Design review of a nanobody against a Chitinophagaceae lipocalin family protein

Target, a lipocalin family protein from Chitinophagaceae: MKKMILSMVAFAALVYSCSKDDDKDSTNELIVGKWSMESQYRNVVTNNVGKRDTTKFPAGIQTWEFTSNGKAYIYVMTAGGAARDTGDYSISGSNVIIKQKALADTFKLVTISSSSLQAYKKLISSSTKYTEYWFNYKKQ

Starting nanobody, numbered sequentially along the chain: QVQLVESGGGLVQPGGRLRLSCAASGFTLTSYLMQWYRQSPGTERELVAAIYPGSGSTDYGDSVKGRFTISRDNAKTTVYLEMNSLKPEDTATYYCSAFRRAMLYWGRGTQVTVSS

The predicted pose of the binder on its target:
């Protein structure tokens, strides 16, 4: 697998060489910076029937910031100004894991480029009901 | 699973009152920043009220301060917006949101129309 076809950037970033730890243009490098949430796709599945919606968010409503030294900052706009959460993050394959104390949230990075990021999370409610989220971010 | 369902919207006359409810499931309210937003046709979405995790301190947008009150009932996992002295400018779709850690959740909204 080699190559460098521009049209396959999203998949090419996930698979590379004989060693999985040598991709320096990888997710670890691309994710560093500030990412502004633009929109969210949601699919609520009940008994294999999905109901989908899309929400577009005001500019600045929520921001992910990932630093080169493994810190995560999450900003949200509030009626009184702004709020911030802090934590650590790590990358494992195509996942970003955001950890605060003993609790962690894992997001699958469906796509990531120098300018945009789509994260996915599935939340299971029961044997017949789950919700899927796609969070769409743009780099600041 | 985090789920937010807004209710209590409707048609009301100027000077009237309404109470909106945001039924939340799948989490503990005191762990989340809970907010109300609103959007009118042709306007930008506006932050209306916030109730903060833990202490439950509150903040309000300037346009509603003194008229609206956000509160929560942790046993019922419900957030409320008490709206008094309603004006035609308060006509909007009102959305509940929940924020904690890396997650921002958003409801589908409930319509409030203030008209004579």
């Amino acid at each position: 697998m080699k190559k460098m076809i521009l049209s396959m950037v999203a998949f090419a970033a996930l698979v590379y060489s004989c060693s999985k730890d040598d991709d320096k243009d990888s997710t670890n490098e691309l994710i560093v910076g500030k990412w502004s949430m633009e929109s969210q796709y949601r699919n609520v599945v009940t008994n294999n029937v999905g109901k989908r919606d899309t929400t577009k968010f005001p500019a600045g409503i929520q921001t992910w910031e990932f630093t080169s030294n493994g810190k995560a900052y999450i900003y949200v706009m509030t009626a009184g100004g702004a709020a911030r959460d802090t934590g650590d993050y790590s990358i494992s394959g195509s996942n970003v894991i955001i950890k605060q104390k003993a609790l962690a949230d894992t997001f699958k990075l469906v796509t990531i480029s120098s300018s945009s990021l789509q994260a996915y999370k599935k939340l299971i409610s029961s044997s017949t009901k789950y919700t899927e989220y796609w969070f769409n971010y743009k780099k600041q | 699973q985090v789920q937010l369902v807004e209710s209590g919207g409707g048609l009301v006359q100027p000077g009237g009152r309404l109470r909106l409810s945001c039924a939340a499931s799948g989490f503990t309210l005191t762990s989340y920043l809970m907010q109300w937003y609103r959007q009118s046709p042709g306007t930008e979405r506006e932050l209306v009220a916030a109730i903060y995790p833990g202490s439950g301190s509150t903040d309000y947008g300037d346009s509603v301060k003194g008229r609206f009150t956000i509160s929560r009932d942790n046993a019922k996992t419900t957030v409320y917006l008490e709206m008094n002295s309603l004006k035609p400018e308060d006509t909007a779709t009102y959305y509940c949101s929940a924020f904690r850690r890396a997650m921002l959740y958003w409801g589908r909204g409930t319509q409030v129309t203030v008209s004579s």

Nothing here is measured experimentally; all structures and binding effects are computational predictions.

1. With Y to L at position 52 and M to E at position 103, the binder is predicted to bind far less avidly. In the starting binder, Y52 in CDR2 hydrogen-bonds to target T78, and M103 in CDR3 lies against target F107, K121 and F135. The mutant has no reliable pose, but a charge beside those aromatic rings is plausibly costly. The starting design remains the parent sequence, which only an improved mutant replaces.

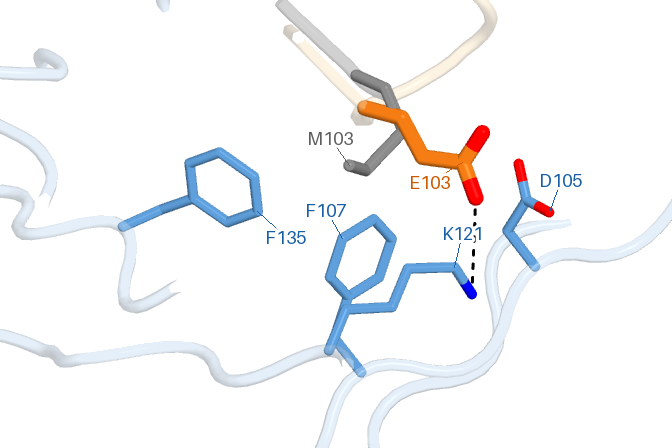
M to E at position 103, with the old side chain gray, the new one orange, and target D105, F107, K121 and F135 blue. Dashes in these pictures mark polar contacts in a single prediction; the description keeps to bonds found in a majority of the models.

2. When Q to Y at position 35 and L to Q at position 104 enter the parent sequence, predicted binding declines sharply. Binder Q35 in CDR1 hydrogen-bonds to the backbone of target M77 and A79, while binder L104 in CDR3 rests on target F57. The mutant cannot be placed with confidence; either a bulky ring at the loop or a lost hydrophobic contact could be responsible.

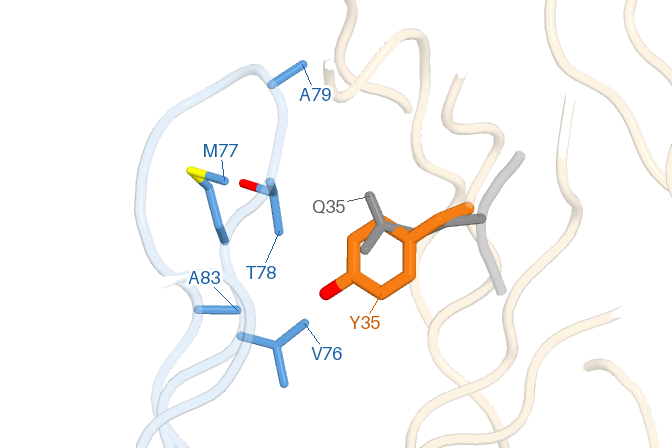
Q to Y at position 35, beside target M77, T78 and A79.

3. D to Y at position 59 with R to M at position 101 is computed to be strongly unfavorable. Binder D59 in CDR2 touches target G80. Binder R101 in CDR3 contacts target Q100 and L103, forms a salt bridge with target D105, and hydrogen-bonds through its backbone to target D85. Methionine cannot keep the salt bridge, but without a dependable pose the cause stays open.

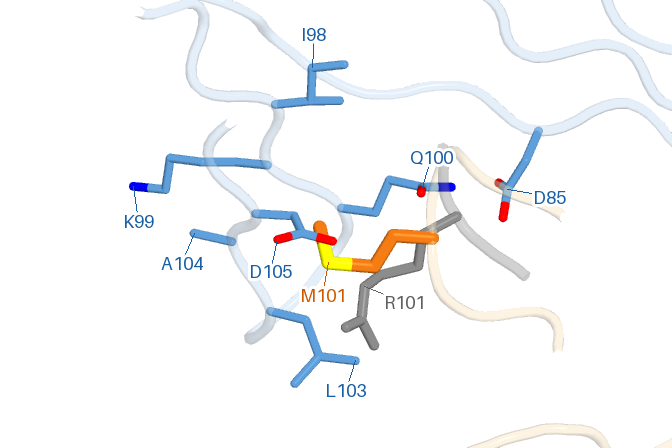
R to M at position 101, among target D85, Q100, L103 and D105.

4. With L to V at position 33 and Y to T at position 52, the binder is expected to bind much less avidly. Binder L33 in CDR1 only grazes target V76, T78 and A83, and binder Y52 bonds to target T78. No trustworthy complex emerges, and these modest contacts do not explain so large a loss.

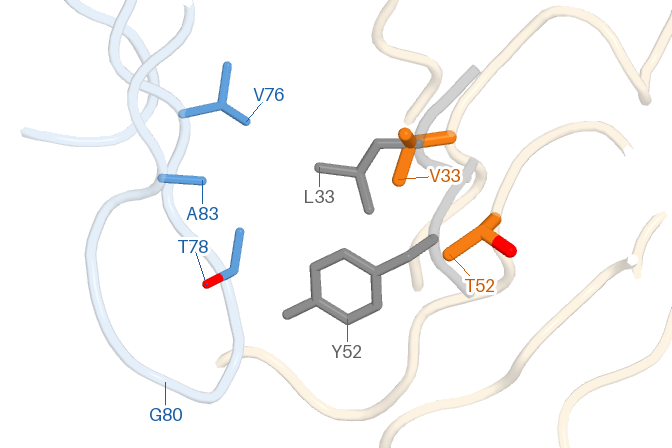
L to V at position 33 and Y to T at position 52, near target V76, T78 and A83.

5. When R to L at position 101 and Y to F at position 105 are introduced, predicted binding holds about steady. Binder L101 gives up the salt bridge but lies against target Q100, L103, A104 and D105. Binder F105 in CDR3 keeps the tyrosine's contacts with target L123 and Y133. Neither the charge nor the hydroxyl seems essential, and the parent sequence stays unchanged.

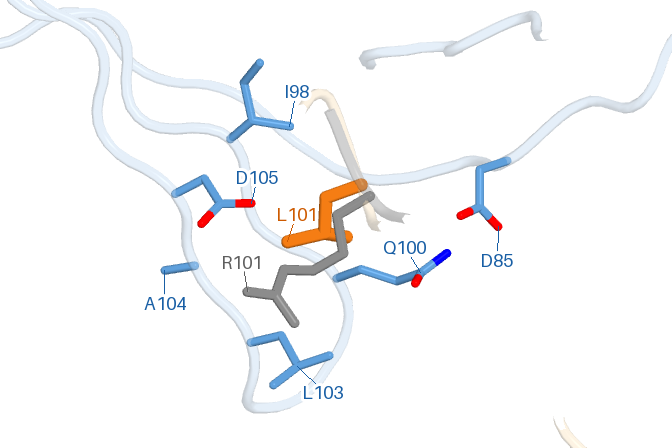
R to L at position 101, with target Q100, L103, A104 and D105.

6. A to V at position 50 with F to W at position 99 is predicted to be favorable. Binder position 50 in CDR2 goes from brushing target T78 and A79 to packing against T78. In CDR3, binder W99 keeps the phenylalanine's contacts with target I74, V76 and D85 and also reaches target A83 and R84. Fuller packing may outweigh the loss of binder R101's backbone bond to target D85. Both mutations join the parent sequence.

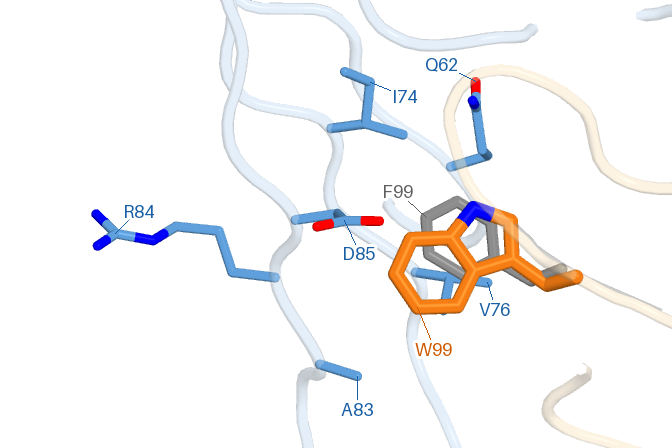
F to W at position 99, with target I74, V76, A83, R84 and D85.

7. With R to G at position 100 and A to P at position 102, the binder is predicted to bind far less avidly. Binder R100 scarcely reaches target L103, but binder A102 sits against target D105 and F107, its backbone hydrogen-bonding to target Q62 and W64. The mutant has no credible pose. Proline restricts the backbone and glycine loosens it, so either could disturb CDR3.

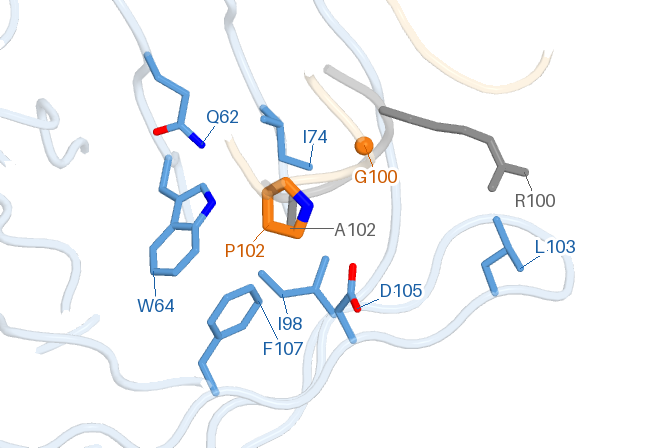
R to G at position 100 and A to P at position 102, near target Q62, W64, L103 and F107.

8. When W to F at position 99 and A to P at position 102 enter the parent sequence, computed binding falls steeply. No reliable pose remains to show what becomes of binder W99's broad packing or binder A102's backbone bonds. Because the starting design accommodates phenylalanine, suspicion falls mainly on the proline shared with the previous mutant.

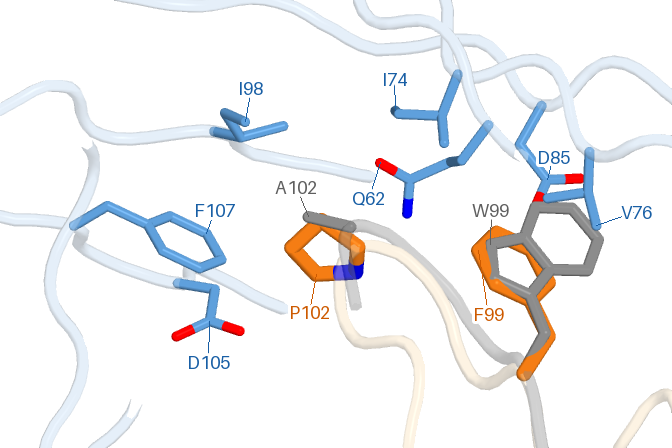
W to F at position 99 and A to P at position 102, with target Q62, I74, V76 and F107.

9. W to V at position 99 with L to N at position 104 is modelled as highly unfavorable. In the parent sequence, binder W99 covers the strands around target V76 and A83, and binder L104 now contacts target Q62. The mutant's placement is uncertain, but both mutations remove hydrophobic surface, which may account for the loss.

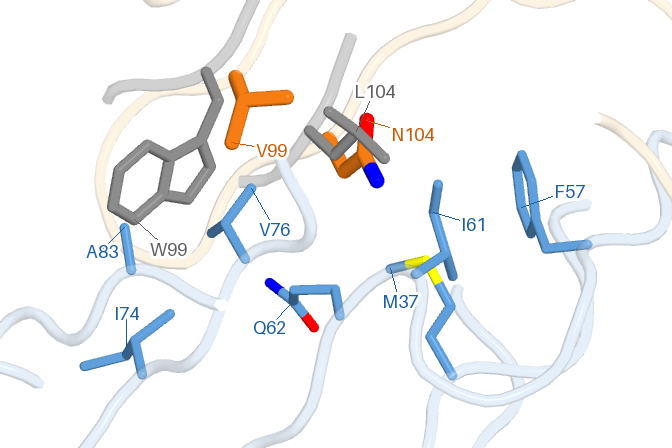
W to V at position 99 and L to N at position 104, near target F57, Q62, V76 and A83.

10. With R to L at position 101 and Y to Q at position 105, the binder is predicted to bind more avidly. Binder L101 trades the salt bridge for hydrophobic contact with target I98, retaining target Q100 and L103. Binder Q105 only skims target L123 and Y133, where tyrosine packs against L123. Nearby, binder R100 settles onto target L103, and binder A102 gains contact with target I74 and a backbone bond to target D105. CDR3 may therefore seat better; the contrast with mutant 5 could reflect the glutamine or the changed parent sequence. Both mutations are carried forward.

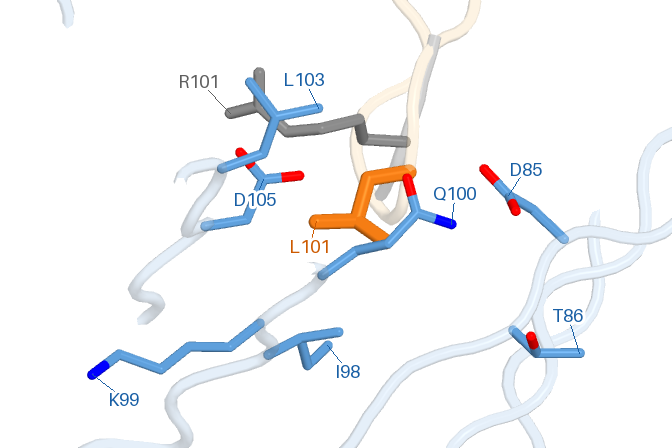
R to L at position 101, with target I98, Q100, L103 and D105.

11. When R to P at position 100 and L to T at position 101 are introduced, predicted binding drops sharply. Binder R100 and L101 together cover target I98, Q100 and L103 in the parent sequence, whereas the mutant finds no convincing pose. Proline may distort the loop, and threonine offers this patch less hydrophobic surface.

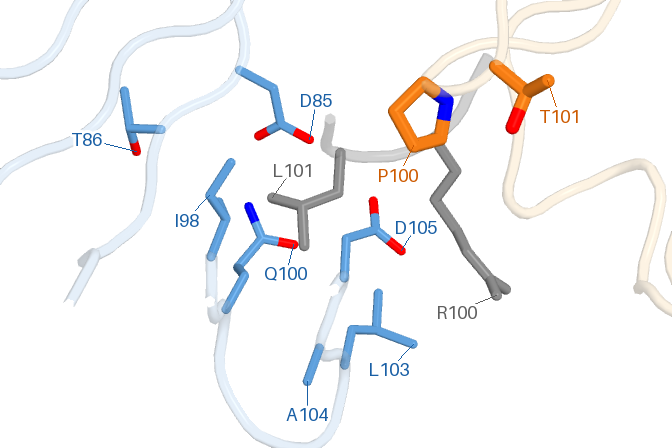
R to P at position 100 and L to T at position 101, laid onto the parent sequence's pose beside target I98, Q100 and L103.

12. V to P at position 50 with L to I at position 101 is computed to be very unfavorable. Binder P50 keeps target T78 but loses A79. Binder I101 retains target I98 and L103 while exchanging Q100 for A104 and D105. Binder W99 also loses target A83 and R84, and binder R45 loses target P58, suggesting that the proline or isoleucine's branching unsettles the wider fit.

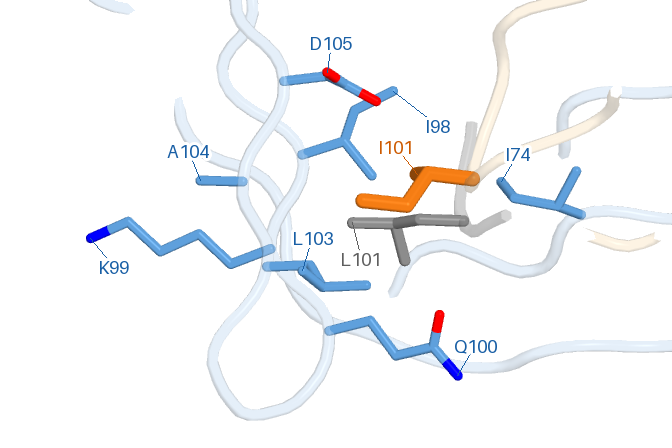
L to I at position 101, among target I98, Q100, L103, A104 and D105.

13. With D to E at position 59 and L to M at position 104, the binder is expected to bind far less avidly. The pose shifts: binder position 59 leaves target G80 for S125, S126 and K129, hydrogen-bonding to S126. Binder position 104 leaves target Q62 and only grazes target D85, D105 and L123. Binder L33 and Q35 lose target T78, and Q35 its bond to target A79. Either mutation could drive the move.

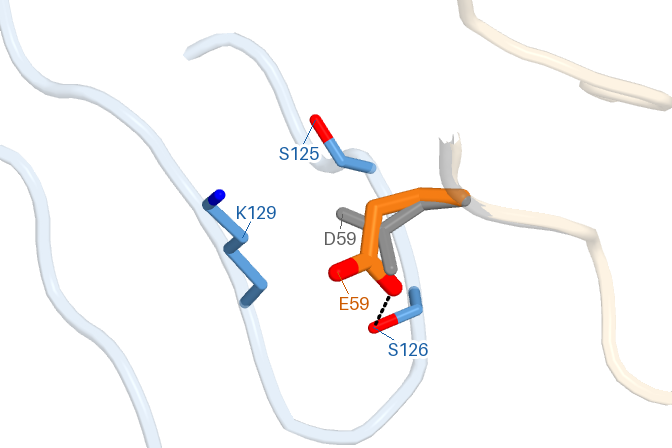
D to E at position 59, with the old binder laid onto the new pose near target S125, S126 and K129.

14. When Y to G at position 52 and M to V at position 103 enter the parent sequence, predicted binding declines greatly. Binder G52 loses the bond to target T78. Binder M103 lies against target K121, L123, Y133 and F135, with a backbone bond to target D105, whereas valine hardly reaches L123 and F135. The pose changes, and new framework contacts, including binder Y37 with target Q62, apparently fail to compensate. Valine may be too short here.

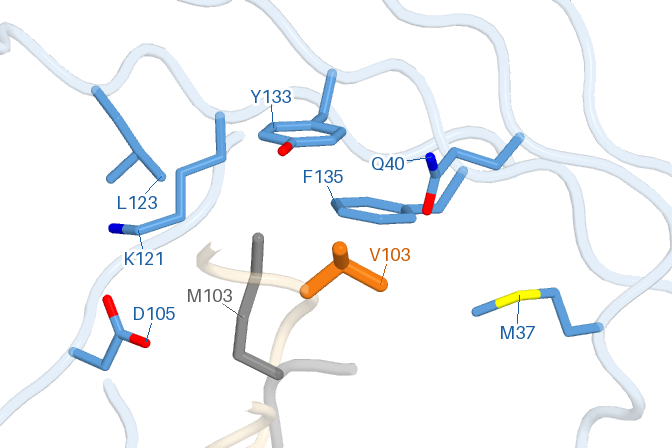
M to V at position 103, with target K121, L123, Y133 and F135.

15. R to E at position 100 with L to F at position 101 is predicted to be strongly unfavorable. Binder E100 replaces packing against target L103 with a negative charge near target D105, a likely repulsion. Binder F101 keeps target I98 and Q100 and swaps L103 for D85 and K99. The binder's framework gains contacts with target K51 and K129, but its M103 loses the backbone bond to target D105.

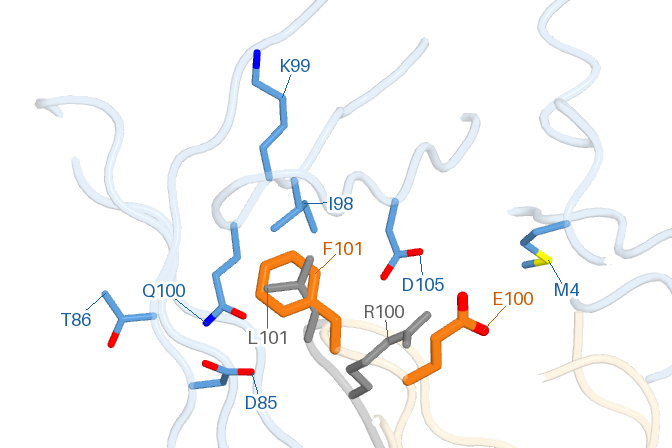
R to E at position 100 and L to F at position 101, near target D85, I98, Q100 and D105.

16. With Y to K at position 52 and D to E at position 59, the binder is predicted to bind more avidly. Binder K52 has no lasting target contact, so the tyrosine's bond to target T78 disappears. Where aspartate simply touches target G80, the longer binder E59 hydrogen-bonds to target T78 and the backbone of A79 and G80. Binder E44 gains target P58, and binder L101 a backbone bond to target D85. These gains plausibly outweigh the loop contacts lost by binder L33 and Q35. Both mutations are kept.

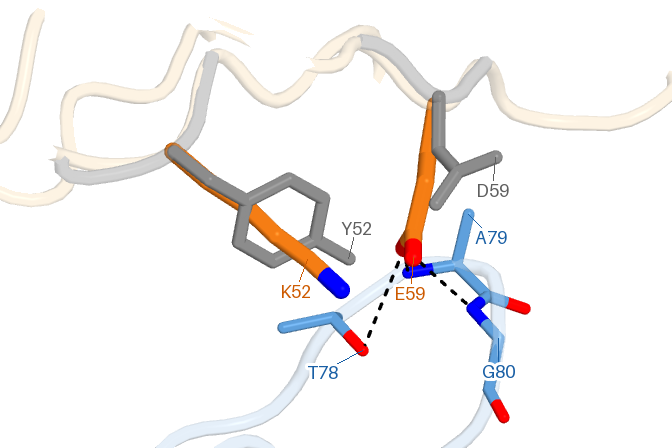
Y to K at position 52 and D to E at position 59, beside target T78, A79 and G80.

The best design overall is mutant 16, which carries V50, K52, E59, W99, L101 and Q105 and is predicted to bind far better than the start, with a confidently modelled interface.

Final sequence: QVQLVESGGGLVQPGGRLRLSCAASGFTLTSYLMQWYRQSPGTERELVAVIKPGSGSTEYGDSVKGRFTISRDNAKTTVYLEMNSLKPEDTATYYCSAWRLAMLQWGRGTQVTVSS

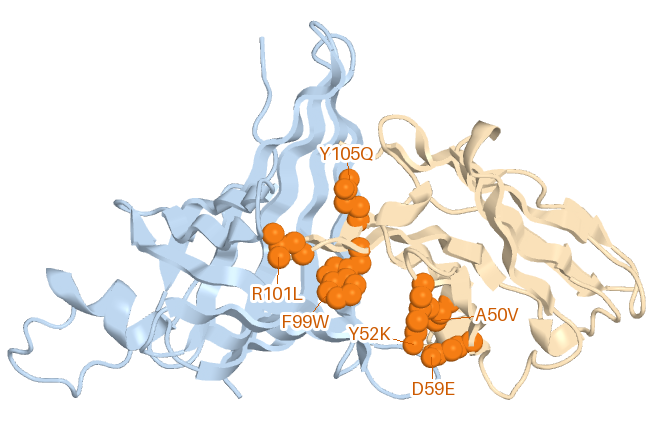
The whole final complex, with the target pale blue, the binder pale orange, and side chains that differ from the start as orange spheres.

The predictions favor a largely hydrophobic CDR3 against the target's strands, although paired mutations make each preference an inference. The binder does best with a large aromatic at position 99 over target I74, V76 and A83, and leucine at 101 against target I98 and Q100. Small alanine suits 102, where the backbone bonds to target Q62, W64 and D105, and long, nonpolar methionine suits 103, beside target L123, Y133 and F135. Around the target's T78 to G80 loop, the predictions favor packing from binder L47 and V50 and hydrogen bonds from binder Q35 and E59. Binder positions 52 and 105 need not be aromatic.

They argue against proline at binder positions 50, 100 or 102, an acid at 100 near target D105, a small side chain at 99, and a short or acidic one at 103. They also favor keeping binder L104, since every mutant that replaces it is predicted to bind much more weakly.